Designing a minibinder for a Myxococcus Imm30 family protein

A histidine sits on a target helix in the middle of this binding site, with leucines and a glycine nearby and glutamates and arginines farther out. The target is an Imm30 family immunity protein from an unclassified Myxococcus, and the sequence used here may be just one domain of it.

Target sequence: MGTEEAVRVLLESRLMRKREEVVRFEGALEFLSSASDAEAHLVEMHLAFDDAARHLEVMHGLVHLLESFDVAAQVRAFVEVLDRLCVQAPEWTKTLLFRLLGDELASAELRRALRSGSSSSLDAAKRVLAQVVSVDDAAFAADAKQVLDALE

The starting binder has 92 residues: MLLREFMELVYKNYDRSYKEFRKYGKETFRFFIRLHRAYRELLEELDDDDDEEEAVRRLAKFFREEAPEGRLGRILRDIFDEAREALAERAR

Every structure and binding effect described here comes from computation, with nothing measured at the bench.

That central histidine is H64. In the starting model, the binder's Y14, F29 and F32 gather around it. The binder's first helix also reaches the target's R99 and D103, while its second runs past the target's E30, E26 and E57 toward R19. Each mutant is made from the current lead, initially the starting design, and compared with it.

1. Y39A leaves predicted affinity about the same. The binder's Y39, on helix 2, rests against the target's E57, whereas alanine makes no lasting contact. A few interactions elsewhere also go, including the salt bridge from the binder's R37 to the target's E26. The tyrosine ring appears dispensable, but removing it brings no gain, so the starting design remains the lead.

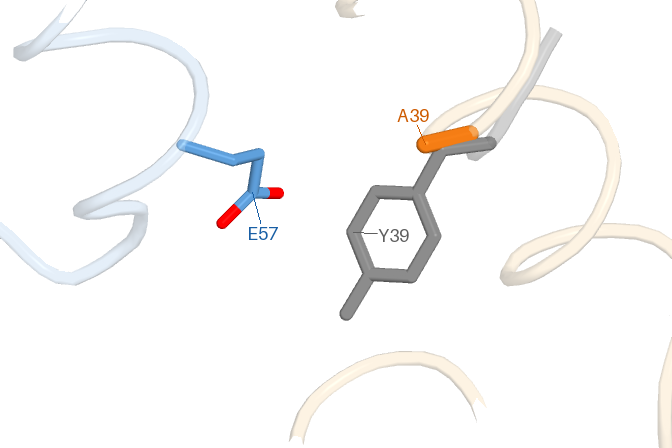
Y39A near the target's E57, with the old side chain in gray, the new one in orange and target residues in blue. In every panel, a dashed line is a polar contact in that particular model; some don't hold up in repeat predictions, and the text doesn't count them.

2. The S17H mutant is predicted to bind better. Neither serine nor histidine at this helix 1 position makes steady contact with the target. Nearby, the binder's Y11 leaves the target's E57 and gains a hydrogen bond to H64, and the binder's Y14 gains one to the target's E67. The effect may be indirect, perhaps a small adjustment in how the helix sits. This mutant becomes the current lead.

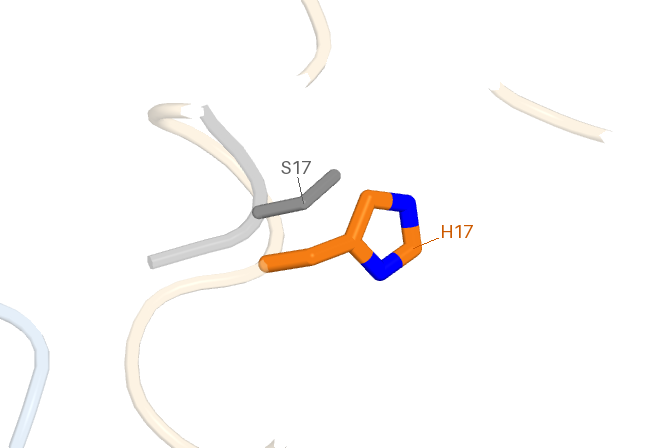
S17H, with no target residue close enough to be drawn.

3. With R22I, predicted affinity decreases sharply. In the lead, R22 on the binder's first helix hydrogen bonds to the target's Q74 and the backbone of E67 and F69, lies against V71, and forms a salt bridge with D103. Isoleucine is short, branched and unable to make these polar links, a likely reason for the drop. The mutant has no reliable modelled placement, so its contacts cannot be read. R22 stays.

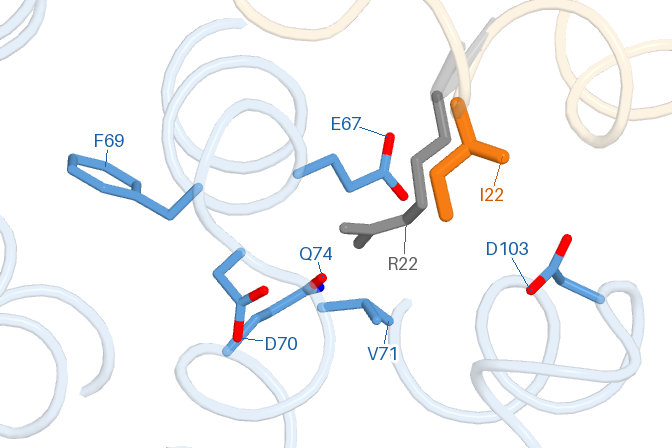
R22I beside the target's E67, F69, V71, Q74 and D103.

4. F29M is predicted to destabilize the complex. The binder's F29 projects from helix 2 onto a patch formed by the target's L29, E30, S33, H64 and L65. Methionine still reaches S33, H64 and L65, but loses L29 and E30. Both side chains are hydrophobic, so the inference is that shape matters: a broad, rigid ring covers this patch more fully than a flexible chain. The lead keeps phenylalanine.

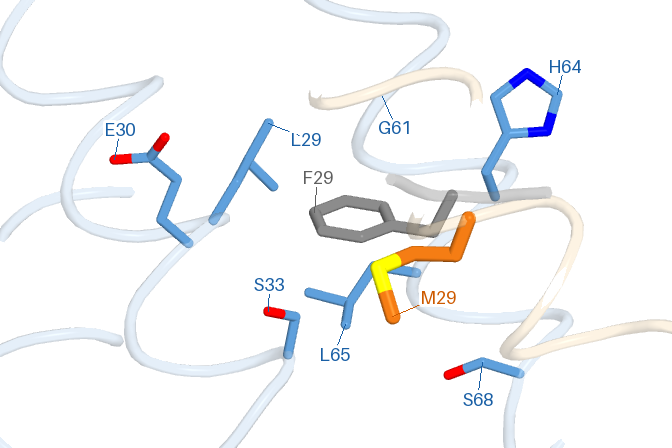
F29M among the target's L29, E30, S33, H64 and L65.

5. Next comes R37F, which is predicted to bind far worse. The binder's R37, on helix 2, forms a salt bridge with the target's E30, and E26 lies nearby. Phenylalanine removes the positive charge and offers a nonpolar ring to an acidic surface, which plausibly explains the loss. The model cannot place this mutant with confidence, and the mutation is dropped.

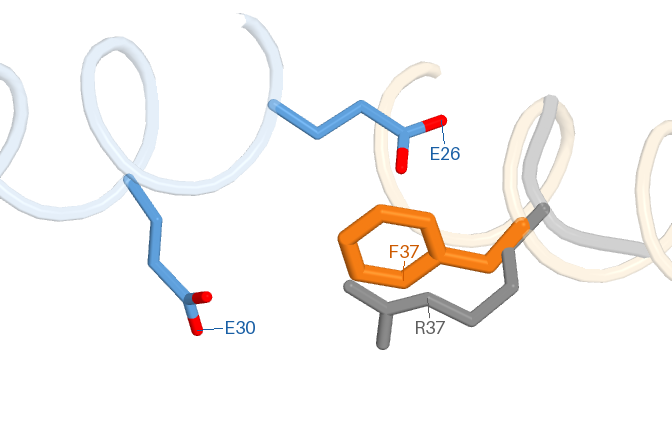
R37F next to the target's E26 and E30.

6. Predicted affinity decreases with E44T. Farther along helix 2, the binder's E44 makes a salt bridge with the target's R19. Threonine still hydrogen bonds to that arginine, but it is shorter and uncharged, and a neutral bond seems an incomplete substitute for the ion pair. The hydrogen bond from the binder's Y11 to the target's H64 is also lost. E44 is retained.

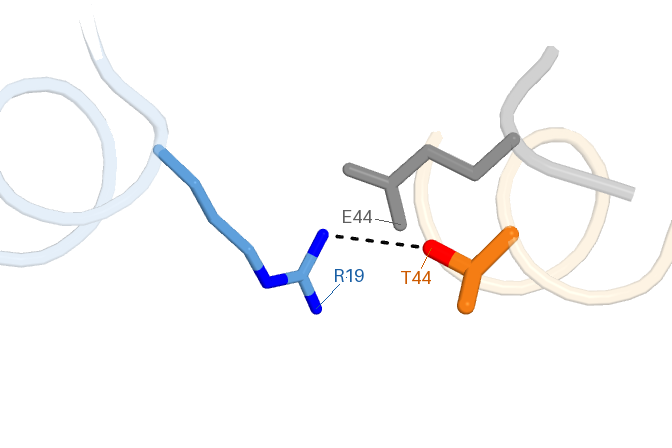
E44T facing the target's R19.

7. Y11H is predicted to stabilize the complex. Tyrosine at this helix 1 position lies against the target's H60 and hydrogen bonds to H64. Histidine gives up that bond and packs against both rings, while the binder's R40 gains a salt bridge to the target's E57. A smaller polar ring may fit more comfortably beside the two target histidines. The mutation joins S17H in the current lead.

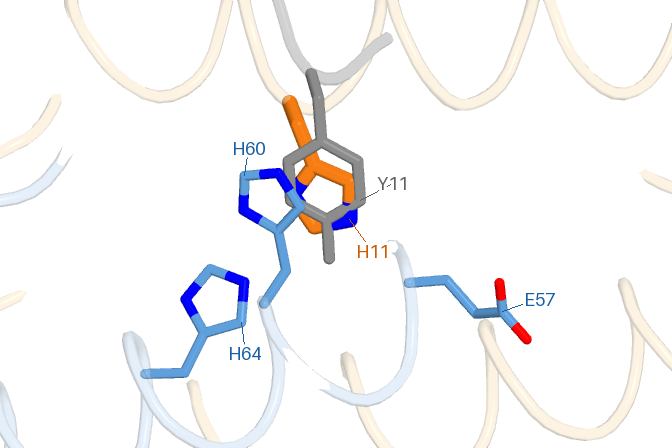
Y11H alongside the target's E57, H60 and H64.

8. The R22F mutant is predicted to bind worse. Phenylalanine on the binder's first helix spreads over the target's E67, V71, Q74, D103 and A106, but loses arginine's hydrogen bonds to Q74 and the backbone of E67 and F69. The penalty is milder than with isoleucine, possibly because the ring recovers some packing. Both results suggest that this spot wants a long hydrogen bond donor, and the lead is unchanged.

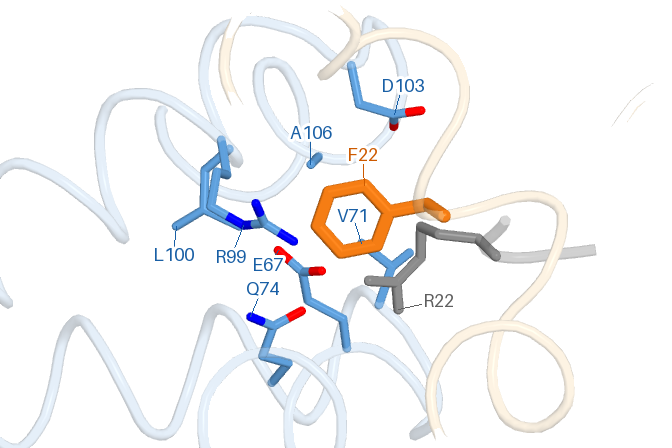
R22F amid the target's E67, V71, Q74, D103 and A106.

9. H11L brings a large decrease in predicted affinity. The binder's H11 touches the target's H60 and H64, while leucine touches E57 and H60 and lets go of H64. The binder's Y14 also loses its hydrogen bond to the target's E67, and the binder's R22 slips from F69 and V71. Taken with the tyrosine result, this suggests that a compact polar ring suits the position better than either a larger ring or an aliphatic chain. H11 stays.

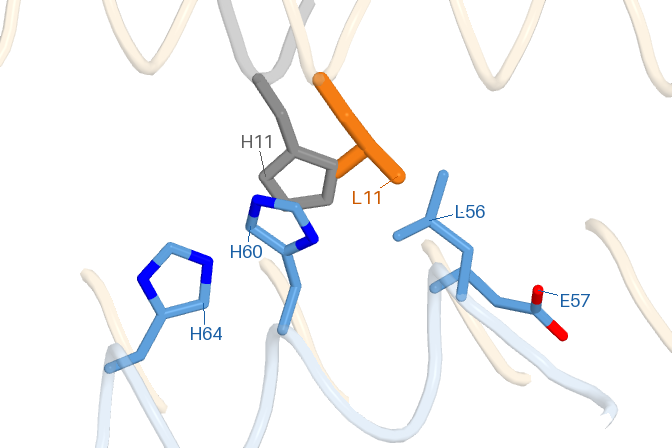
H11L near the target's E57, H60 and H64.

10. Together, Y18W and K26A are predicted to destabilize the complex greatly. On helix 1, tryptophan keeps the tyrosine's contacts with the target's R99 and D103 but loses E67. On helix 2, lysine lies along the target's S33 and S68, whereas alanine only grazes S68. The salt bridge between the binder's R40 and the target's E57 disappears too. The bulkier ring, the missing lysine or both could be responsible, and neither mutation is kept.

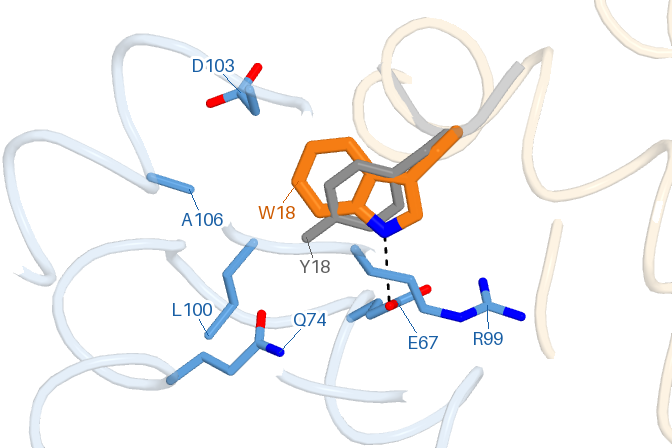
Y18W beside the target's E67, Q74, R99 and D103.

11. Y39E is predicted to bind much worse. Like tyrosine, glutamate at this helix 2 position touches the target's E57, but it now puts negative charge beside negative charge. The binder's R40 also ends up near the target's R19, another pairing of like charges. Since alanine is tolerated here in the starting design, the added charge is a likelier cause than the missing ring. The lead keeps Y39.

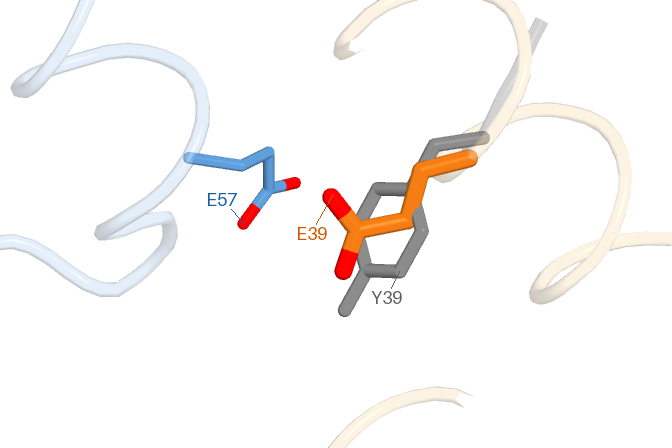
Y39E against the target's E57.

12. With R40Y, predicted affinity decreases. The binder's R40, on helix 2, rests on the target's V22 and forms salt bridges with both E26 and E57. Tyrosine packs against V22, E26 and V58 and hydrogen bonds to E57, but cannot balance either charge. Helix 1 gains polar contacts around the target's R99, G102 and D103, while the binder's H11 loses H60 and H64. The acidic pair appears to prefer a positive partner, so R40 remains.

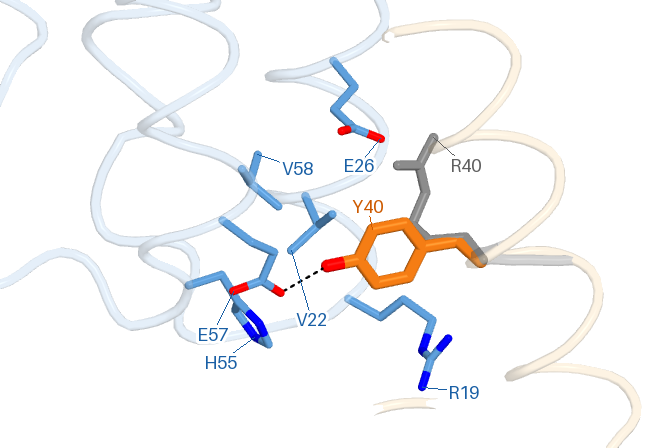
R40Y near the target's V22, E26, E57 and V58, with the old binder laid onto the new pose.

13. The double mutant Y14T and R71E is predicted to bind far better. On helix 1, Y14 packs against the target's H64 and R99 and hydrogen bonds to E67 and R99; threonine keeps only the bond to R99. The binder's F21 now reaches H64, and its Y18 gains contact with the target's A106 and a hydrogen bond to Q74. Position 71, on the binder's fourth helix, has no steady target contact as either residue. The smaller threonine may let helix 1 settle differently, or the charge reversal may act indirectly, and their contributions cannot be separated. Both enter the current lead.

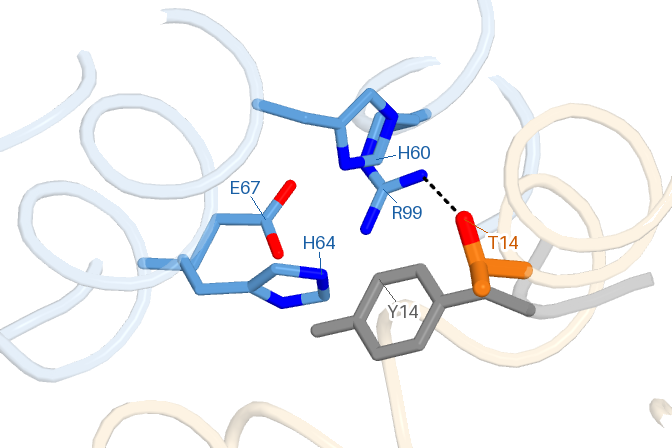
Y14T among the target's H60, H64, E67 and R99.

14. Combining F21L and H36N makes little difference to predicted affinity. Leucine on helix 1 loses the phenylalanine's contact with the target's H64. Asparagine on helix 2 loses the histidine's contact with the target's H60, but preserves its packing on E57 and its hydrogen bond to that residue's backbone. Keeping this bond may be enough, although opposing effects of the two mutations could also cancel. The lead stays as it is.

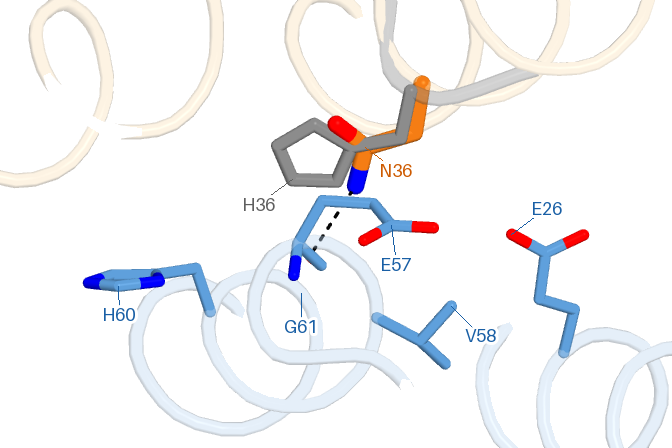
H36N next to the target's E57, H60 and G61.

15. Y18A is predicted to bind about as well as the current lead. The binder's Y18, on helix 1, touches the target's E67, R99, L100, D103 and A106 and hydrogen bonds to Q74, whereas alanine touches only R99. The binder's R22 gains contact with the target's E67 and a hydrogen bond to the backbone of R99, which may compensate. A residue with extensive contacts can thus be replaceable in the model. With no gain, the mutation is not adopted.

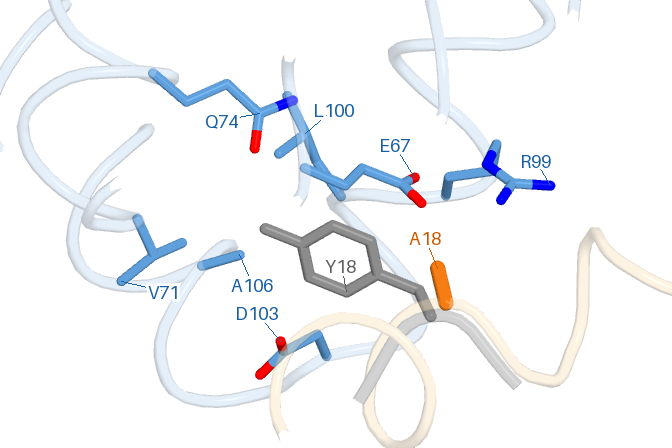
Y18A near the target's E67, Q74, R99, L100, D103 and A106.

The best design overall is mutant 13, which carries Y11H, Y14T, S17H and R71E. It has a confidently modelled interface and is predicted to bind far better than the starting design.

Final sequence: MLLREFMELVHKNTDRHYKEFRKYGKETFRFFIRLHRAYRELLEELDDDDDEEEAVRRLAKFFREEAPEGELGRILRDIFDEAREALAERAR

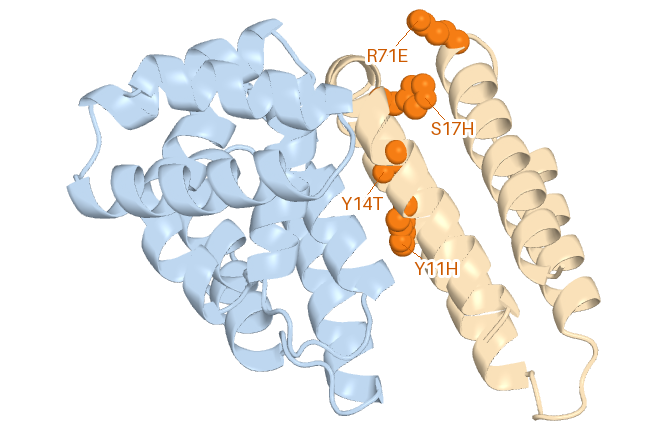
The final complex, with the target in pale blue, the binder in pale orange and side chains that differ from the start as orange spheres.

For this target, the predictions favor an aromatic center surrounded by matched charges. On the binder's second helix, that means phenylalanine at 29 over the target's L29, H64 and L65, arginines at 37 and 40 facing E26, E30 and E57, and glutamate at 44 opposite R19. On the first helix, they favor a compact polar ring at 11 beside the target's H60, and arginine at 22 for the polar groups around Q74 and D103. Histidine at 17 helps without steady contact, while threonine at 14 and glutamate at 71 are supported only as a pair.

Binder positions 18 and 39 tolerate alanine in the backgrounds tested, and 21 and 36 tolerate a joint change to smaller residues. The predictions argue against an acid at 39 beside the target's E57, leucine at 11, methionine at 29, and Y18W combined with K26A. They also consistently disfavor uncharged replacements at 22, 37, 40 and 44, even when the new side chain touches more of the target.